# Substitutions in a minibinder against a GntR family regulator

The surface that the binder covers combines the exposed edge of a β-strand with neighbouring loops and short helical segments. It belongs to a GntR family transcriptional regulator from Actinomycetes. The binder has 72 residues and meets this surface mainly through its first strand and first helix.

Target sequence: MLTRLAQQLAATLEAQILDGRWKVGDRLPPERDLAGQHQVSRTVVREALEDLERSGLILRHQGRGTFVAPRRLEQSLLGHFSIVESLRASGKAVSTRLLDERVVPASPSTARDLDVEVGADVLHIERLRLADRVPFMVERTWLPLTRLPGLDALDLTERSLYEALRTEYGVVLERAVESFEPVLLTTYEAESLERPAGSPALLLLRTTFDARDVPAEAARAVLRADLVRPLVERKVHEPVRF

Starting binder sequence: DERDRLTITYDFRKRILRFRLGDEEAVEASGLDEESQNEIVLEALSLLANGDTDDLLDRVEDFIDRIVEENR

Predicted starting complex, target first:
């Protein structure tokens, strides 16, 4: 368990990495310099850096220093992250509109998926994802507030959920199970996505798990099927175009 | 219909992806970098979205094999 000072330093350094003070691959100051800058002992610095390394934010190389780690583990393997990043790489302006956010009691199915008691506090978030102001996905997410206190106070329309879980709670996702099924949009979904009722879509169901195999998130989303094909066709050396 | 359900299991620590379509035997990709894994997932999703499900896993396996060969 980290000391109070080491926890404070780790949080400070983490925030600086997330604010872009250091980019991926940048070298952090040496332990001696960090100790001086933050008015703590080198032991406190070492403890903080060990925590950041365990969280996947930095890589320590013997004799070469400490570097900001690439964020590979979560973003490239999750469907809606890959689609979002591919759209951004193609020059699309990806935005998010919050449709609903409430703390609700866990239903029996949500309790099972998140491994919480029925009736436990769960953050339910519904978001609309847009590319160049064109809606492409409606996403519902359930998060176990009993294990993630204060998550409902964070602005998750602009931040990656998985980044917030890692940086604010130390949750490192190690496994995910996703299912995709062709469906037809409901009336509500079609209205939200500005499509005719009954338009084809993919239904996404996901559960993600931390290093202890504890569920961290359950999600249900509908994705316009007509937008998936262009992402695949443009992968080689070219940006995706719509 | 459950036969049109594509399940993707990610093991981030072992860097394994497993693809299952309905009750068919799963197809696995291991040891690939993040970009390659994402490429395979997007290919599988495109096939599913287009209704090309009859041989989806065979085509995913062929795509994996091609990527593995290119990385050697």
């Amino acid at each position: 368990m980290l000391t109070r000072l080491a926890q404070q330093l780790a949080a400070t350094l983490e925030a600086q990495i997330l604010d872009g003070r250091w980019k991926v691959g940048d070298r952090l100051p040496p332990e001696r310099d960090l100790a001086g800058q933050h008015q703590v002992s080198r032991t406190v610095v070492r403890e903080a850096l060990e925590d950041l390394e365990r969280s996947g934010l930095i890589l320590r190389h013997q004799g070469r220093g400490t570097f900001v780690a690439p964020r590979r583990l979560e973003q490239s393997l999750l469907g809606h992250f890959s689609i979002v990043e591919s759209l951004r790489a193609s020059g699309k302006a990806v935005s998010t509109r919050l449709l609903d956010e409430r703390v609700v009691p866990a239903s029996p199915s949500t309790a099972r998926d998140l491994d919480v008691e029925v009736g436990a506090d769960v953050l339910h978030i519904e978001r609309l994802r847009l590319a160049d102001r064109v809606p492409f996905m409606v996403e519902r997410t359930w998060l176990p507030l009993t294990r993630l206190p204060g998550l409902d106070a964070l602005d998750l329309t602009e931040r990656s959920l998985y980044e917030a879980l890692r940086t604010e709670y130390g949750v490192v996702l190690e496994r995910a199970v996703e299912s995709f099924e062709p469906v037809l949009l409901t009336t509500y979904e079609a209205e939200s996505l500005e499509r005719p009722a009954g338009s084809p879509a993919l239904l996404l169901l996901r559960t993600t798990f931390d290093a202890r195999d504890v569920p961290a998130e359950a999600a249900r989303a509908v994705l316009r099927a007509d937008l998936v094909r262009p992402l695949v066709e443009r992968k080689v050396h070219e940006p995706v175009r719509f | 219909d459950e036969r049109d359900r594509l399940t993707i299991t990610y093991d981030f620590r072992k860097r394994i992806l497993r693809f299952r379509l309905g009750d068919e035997e799963a197809v696995e990709a291991s040891g690939l970098d993040e970009e390659s894994q994402n490429e395979i997932v997007l290919e599988a999703l495109s096939l599913l979205a287009n209704g090309d499900t009859d041989d989806l896993l065979d085509r995913v396996e062929d795509f994996i094999d091609r990527i593995v060969e290119e990385n050697r």

In the starting model, binder L6, I8, Y10 and F12 form backbone hydrogen bonds with target F180, E178, A176 and E174, respectively. The binder's first helix lies alongside, over target S82, I83, F180 and L202. All structures and outcomes here are computed, not measured, with each change judged by how a structure prediction model rates the interface. Every trial starts from the best design so far, the incumbent, and is compared with it.

## 1. I8Q and Y10F

The predicted effect of I8Q with Y10F, both in the binder's first strand, is strongly negative. In the incumbent, I8 rests against target F180, while Y10 lies against target L77, A176 and E178 and hydrogen-bonds to E178. The variant cannot be placed reliably, so its contacts are unknown. A polar amide beside an aromatic ring could be costly, as could removal of the tyrosine hydroxyl. Neither substitution is kept.

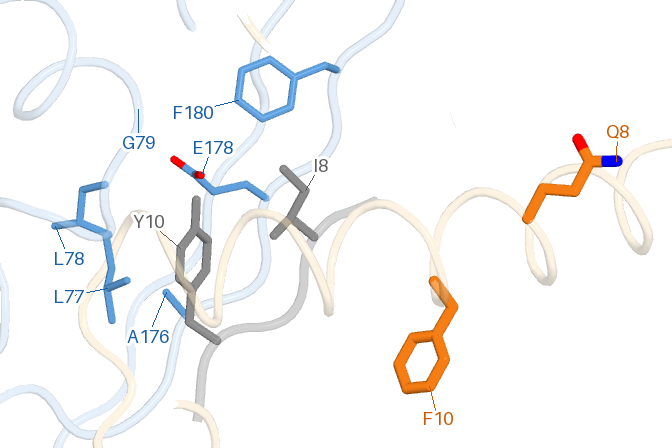
Y10F and I8Q are overlaid on the incumbent's pose, with old side chains gray, new ones orange, and target residues, including L77, E178 and F180, blue. Each close-up shows one of several predicted models, with close polar atoms joined by dashes; the description keeps to bonds found in a majority of the models.

## 2. L6R and Y10V

Combining L6R and Y10V in the same strand ranks far worse. L6 pairs with target F180 through its backbone, which arginine could in principle also do. Valine, however, has neither the reach nor the hydroxyl with which Y10 spans target L77 and E178. This makes Y10V the more plausible cause, although the model yields no dependable pose in which to check.

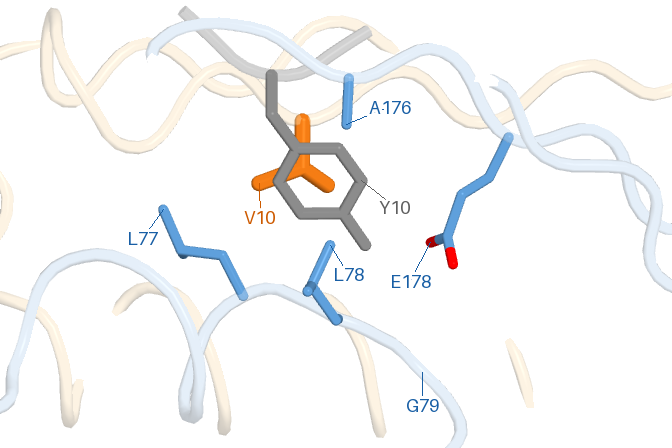
Y10V is overlaid on the incumbent's pose beside target L77, A176 and E178.

## 3. E35D and L45G

E35D and L45G, in the first helix, are computed to be highly unfavorable. Position 35 has no stable target contact with either acid. L45 leans on target F180, whereas glycine only grazes target F81, L202 and V228, and new contacts from binder V41 to target F81 and F180 do not compensate. Glycine probably leaves a hydrophobic gap and may also destabilize the helix.

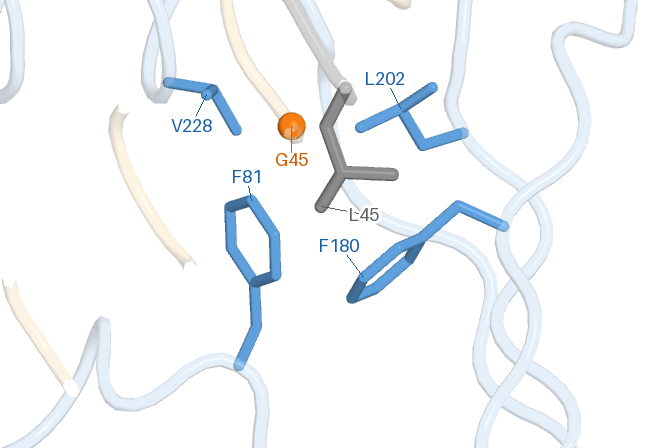
L45G is shown with target F81, F180, L202 and V228.

## 4. L6K and L48W

With L6K in the strand and L48W in the first helix, the design ranks much worse. L48 ordinarily fits against target F180, P182 and L202, a nonpolar patch where tryptophan may be too bulky. Lysine also puts a charge next to the backbone pairing with target F180. No trustworthy pose emerges, and either change could be responsible.

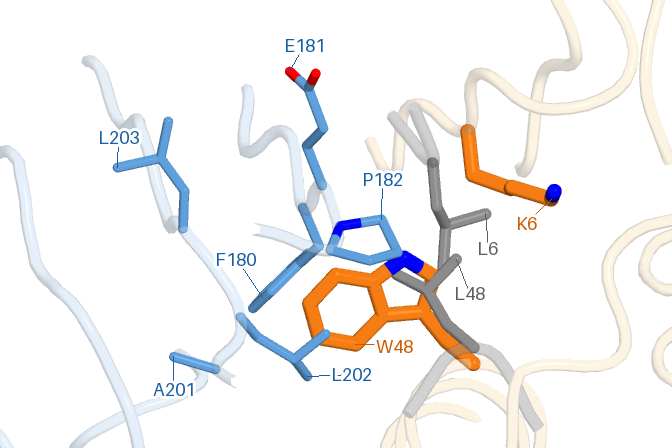
L48W and L6K are overlaid on the incumbent's pose near target F180, P182 and L202.

## 5. I8N, Q37Y and S46L

The strand substitution I8N and the helix substitutions Q37Y and S46L have a large negative predicted effect. Beforehand, Q37 only brushes target L77, and S46 is similarly peripheral to target V228, R229 and V232. The variant's placement is uncertain. As in trial 1, an amide replaces the isoleucine against target F180, which suggests a need for hydrophobicity there, but the larger helix residues could also interfere.

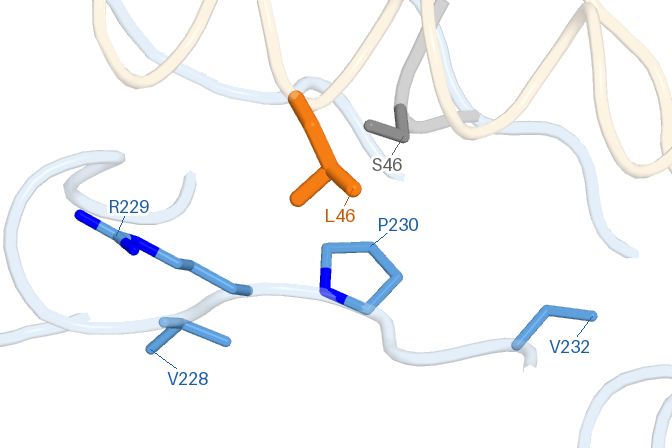
S46L is shown with target V228, R229, P230 and V232.

## 6. E2N and E39R

E2N in the N-terminal loop and E39R in the first helix rank better, and the variant becomes the incumbent. The contacts do not explain this. Neither new residue engages the target consistently, and the faint contact of E39 with target K235 disappears, as does the packing of binder E34 against target R72. Reducing the binder's considerable negative charge might help near the acidic target strand.

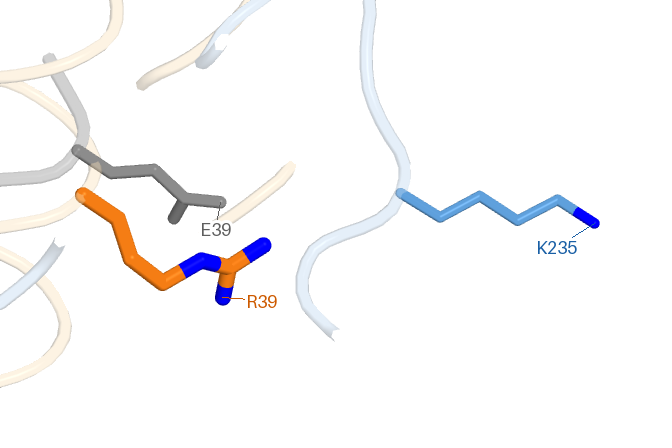
E39R is shown with target K235.

## 7. D11N and N38D

D11N in the strand and N38D in the first helix leave the ranking essentially unchanged and are not adopted. Position 11 remains marginally in touch with target E174. D38 preserves the hydrogen bond to target S82, settles against that residue and adds a salt bridge to target R72. Losses elsewhere, including the contact of binder Y10 with target L77, may offset these gains.

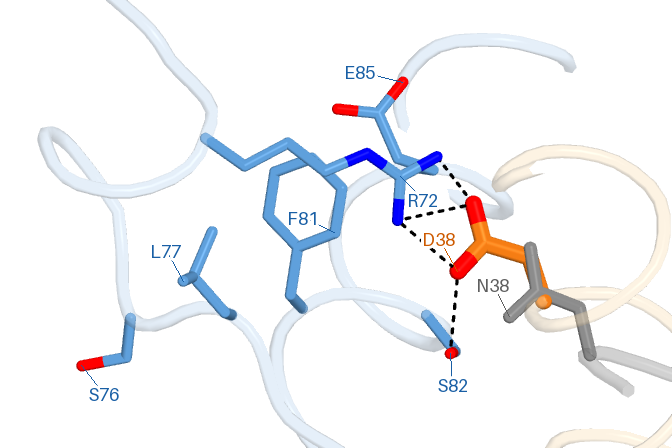
N38D is shown among target residues including R72, F81 and S82.

## 8. Y10R and E70A

The predicted effect of Y10R in the strand and E70A in the second helix is negative. Position 70 has no persistent target contact, which points to position 10. Arginine retains the backbone bond to target A176 but loses tyrosine's packing and its hydrogen bonds to target G79 and E178. Binder F12 also stops resting on target E174, R175 and A176, so the tyrosine ring may help seat its neighbour.

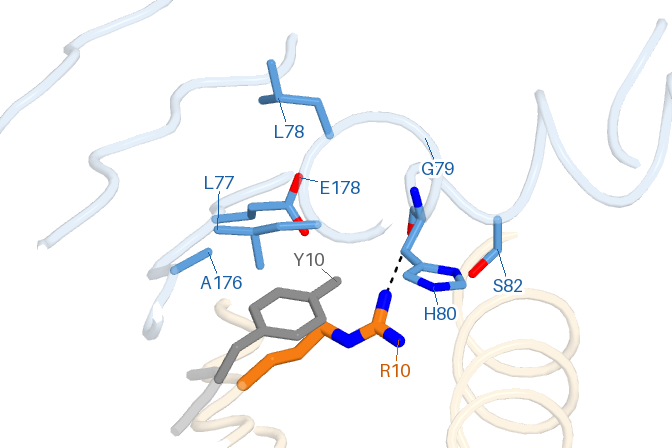
Y10R is shown with target residues including L77, G79, A176 and E178.

## 9. E34L and L42D

E34L and L42D, both in the first helix, are computed to be unfavorable. Position 34 gives up a salt bridge to target R71, a hydrogen bond to target S76 and contact with target L77, lying instead against target R72 and F81. Aspartate at 42 hydrogen-bonds to target S82 but loses leucine's contact with target I83. The pose shifts, and binder Y10 loses its hold on target L77, L78 and G79. A carboxylate at a partly hydrophobic site is a plausible cause, though it is not tested alone.

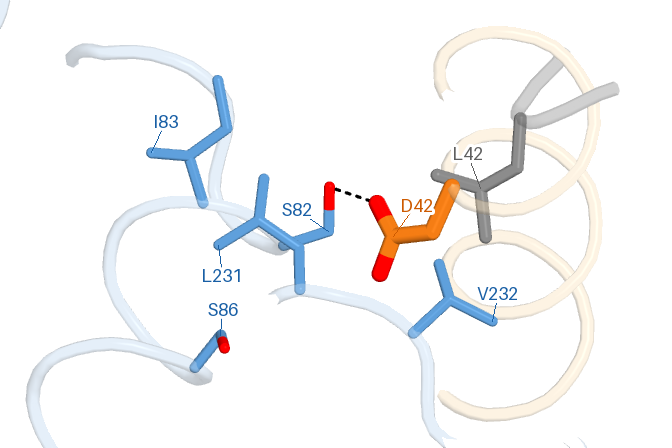
L42D is shown with target S82, I83, S86, L231 and V232.

## 10. E34A and N38D

The helix pair E34A and N38D ranks level with the incumbent, which stays. Alanine abandons the contacts of E34 with target R71, S76 and L77, while D38 maintains the hydrogen bond to target S82. The interactions of E34 therefore seem dispensable, which casts further suspicion on L42D in trial 9.

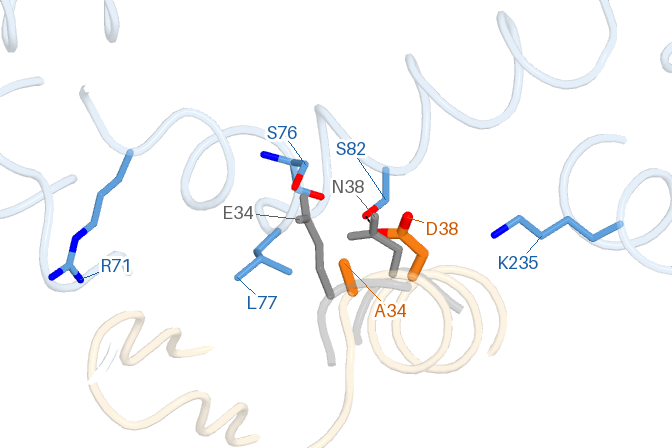
N38D and E34A are shown with target residues including R71, S76, L77 and S82.

## 11. D11N, Q37M and E43F

D11N in the strand, with Q37M and E43F in the first helix, has a positive predicted effect, and all three are carried forward. Methionine lies against target L77, which glutamine scarcely reaches, and binder N38 now meets that leucine too. Positions 11 and 43 still only skim target E174 and V232, respectively. Better nonpolar cover for target L77 is a reasonable explanation, but two acidic groups are removed at the same time, and the contributions cannot be separated.

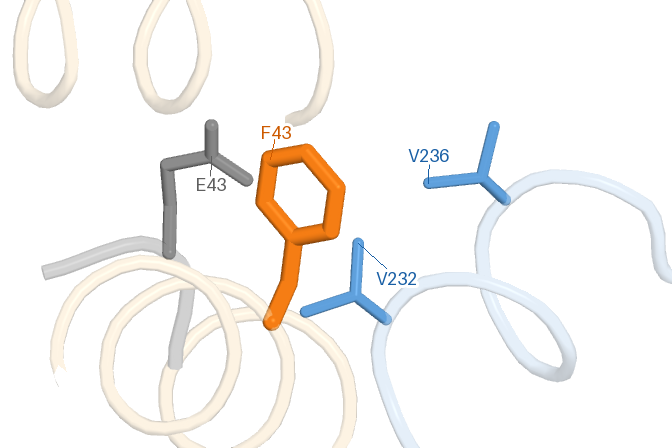
E43F is shown with target V232 and V236.

## 12. Y10K and F12Y

The variant carrying Y10K in the strand and F12Y in the following loop ranks worse. Both backbone pairings survive, but side-chain contact shrinks. Lysine reaches target S76 and L77 without reproducing tyrosine's hydrogen bonds to target G79 and E178. F12 nestles among target E74, Q75, L78 and L173 to A176, whereas Y12 rests on target L73 instead, perhaps because the original site cannot accommodate a hydroxyl.

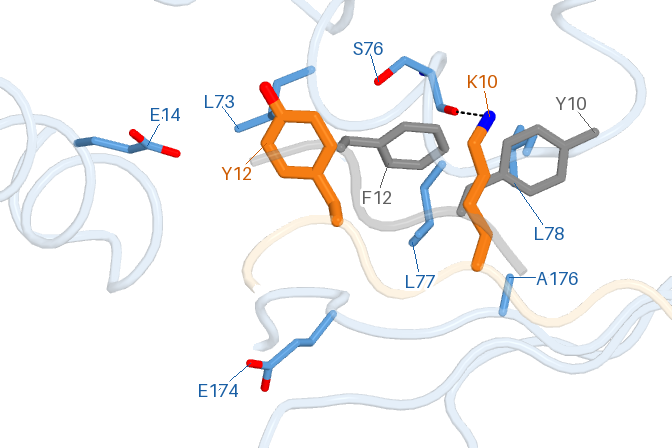
F12Y and Y10K are shown with target residues including L73, L77, E174 and A176.

## 13. D1S and D4N

D1S and D4N, in the N-terminal loop, are computed to be favorable and enter the incumbent. Direct contact at both positions diminishes: S1 loses a slight contact with target E181, and N4 sits more loosely by target P182. Binder N2, however, gains a hydrogen bond to target E181. Removing nearby carboxylates may relieve repulsion from that glutamate.

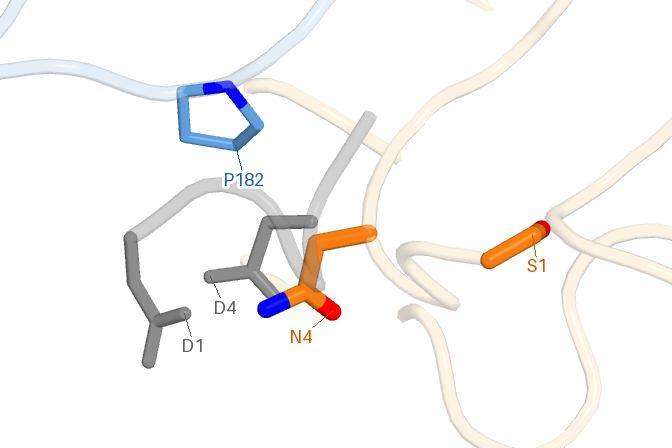
D4N and D1S are shown with target P182.

## 14. Y10R and N38D

Y10R together with N38D ranks far worse. The incumbent's Y10 hydrogen-bonds to target E178 and to the backbone of target L77 and G79, tying the strand to the adjacent segment. Arginine keeps only the backbone pairing with target A176, and binder F12 loses part of its packing. D38 still bonds to target S82 and appears tolerated in trials 7 and 10, so Y10R probably accounts for the decline.

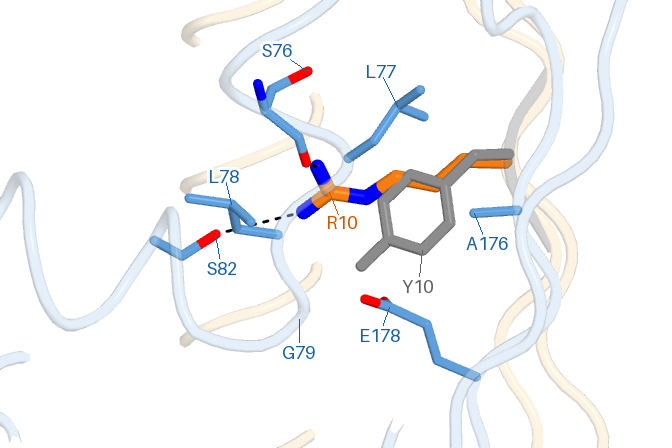
Y10R is shown near target S76, L77, G79 and E178.

## 15. Y10R and S46D

For Y10R with the helix substitution S46D, the predicted effect is strongly negative. Aspartate exchanges serine's hydrogen bond to the backbone of target R229 for a salt bridge with its side chain. Meanwhile R10 is reduced to backbone pairing, the pose moves, and binder R13 loses its salt bridge to target E174. Any benefit from the new ion pair appears too small to cover these losses.

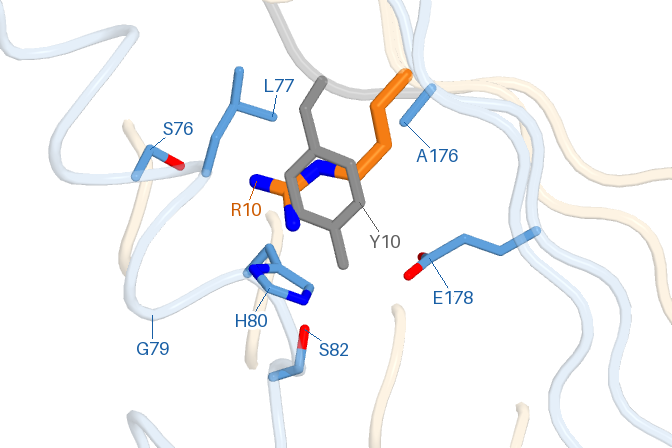
Y10R is shown beside target L77, G79, H80 and E178.

## 16. Y10R, N38D and N50R

The combination of Y10R, N38D and N50R is computed to be very unfavorable. In the first helix, R50 stays against target R229 but lacks asparagine's hydrogen bond to its backbone. D38 engages target S82 more extensively, yet R10 again holds only target A176, and binder F12 sheds contacts. The pattern resembles trial 14, so the separate effect of N50R is unclear.

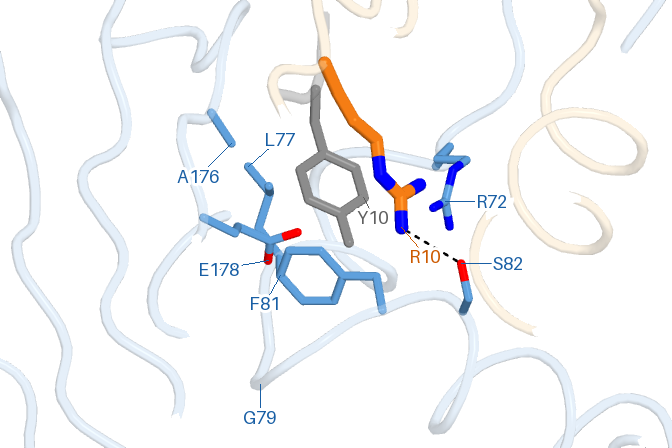
Y10R is shown with target residues including R72, L77, F81 and E178.

## 17. Y10R, A26P and N50R

Y10R, A26P and N50R together rank much worse. Position 26 lies in a loop with no lasting target contact, and R50 now brings its positive charge close to target R229. R10 keeps contact with target L78 as well as the backbone bond to target A176, but tyrosine's other hydrogen bonds are gone. Y10R remains the common factor, although repulsion or a constrained loop could add to the cost.

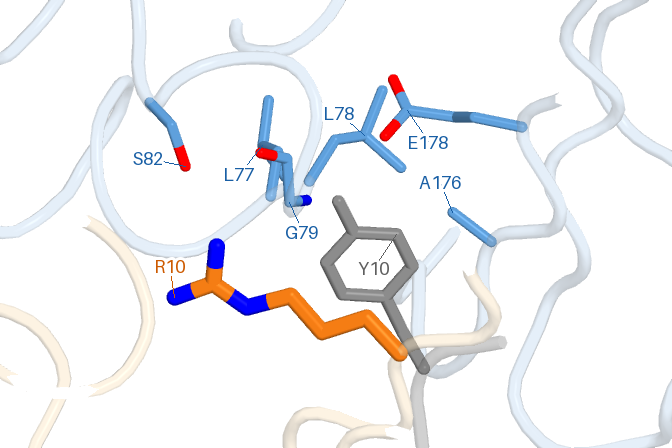
Y10R is shown near target L77, L78, A176 and E178.

## 18. F43W and L45T

The predicted effect of F43W and L45T, in the first helix, is neutral, and the incumbent is retained. Tryptophan lies against target V232 as phenylalanine does. Threonine loses leucine's contacts with target G79 and I83 but still meets target F180, against which binder L6 now also rests. The contrast with glycine in trial 3 suggests that covering target F180 matters more than having leucine itself.

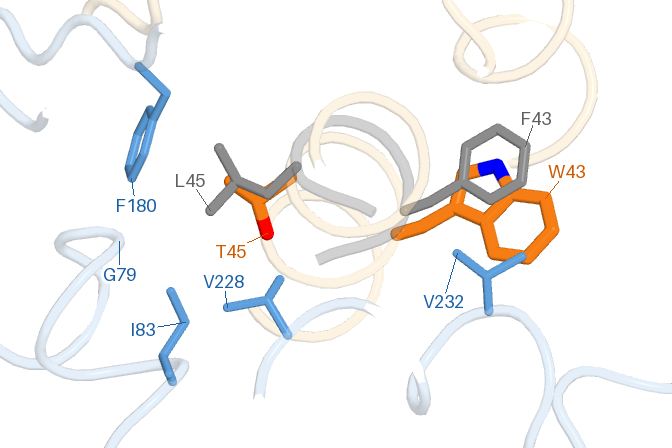
L45T and F43W are shown with target G79, I83, F180, V228 and V232.

## The resulting design

The best design is the one from trial 13, which carries D1S, E2N, D4N, D11N, Q37M, E39R and E43F. It ranks far better than the starting binder, and its interface is predicted with confidence.

Final binder sequence: SNRNRLTITYNFRKRILRFRLGDEEAVEASGLDEESMNRIVLFALSLLANGDTDDLLDRVEDFIDRIVEENR

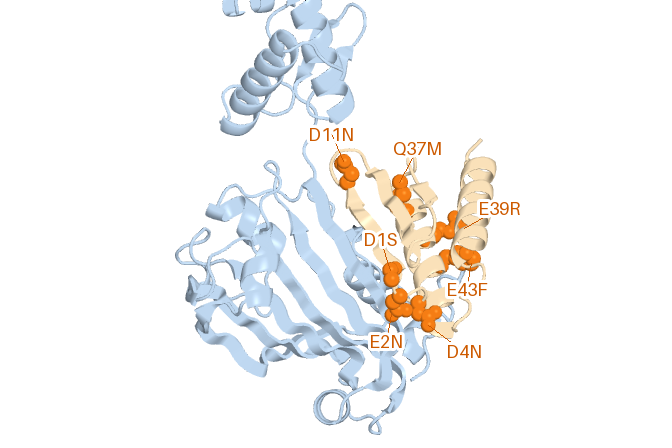
The final complex is shown with the target pale blue, the binder pale orange, and side chains that differ from the start as orange spheres.

## What the predictions favor

The predictions favor a binder that pairs with the target strand from E174 to F180 and reinforces that pairing with fitted side chains. The clearest preference is for tyrosine at binder position 10, whose ring and hydroxyl suit the space between target L77, G79 and E178. Every variant with phenylalanine, valine, lysine or arginine there ranks worse, although each also carries other substitutions. On thinner evidence, position 8 is best kept hydrophobic and position 12 as phenylalanine.

Along the binder's first helix, the models favor nonpolar residues at 37, against target L77, and at 42, against target I83. Position 45 appears to need a side chain that reaches target F180, and position 48 one of about leucine's size. Position 38 accepts asparagine or aspartate as a partner for target S82, position 43 accepts phenylalanine or tryptophan, and position 34 tolerates alanine.

At the periphery, the predictions favor fewer acidic residues, notably in the binder loop near target E181, and every improving trial removes some. They argue against amides at binder position 8, a carboxylate at 42, glycine at 45 and possibly tryptophan at 48, and they give no support to trading the fitted central contacts for an added salt bridge.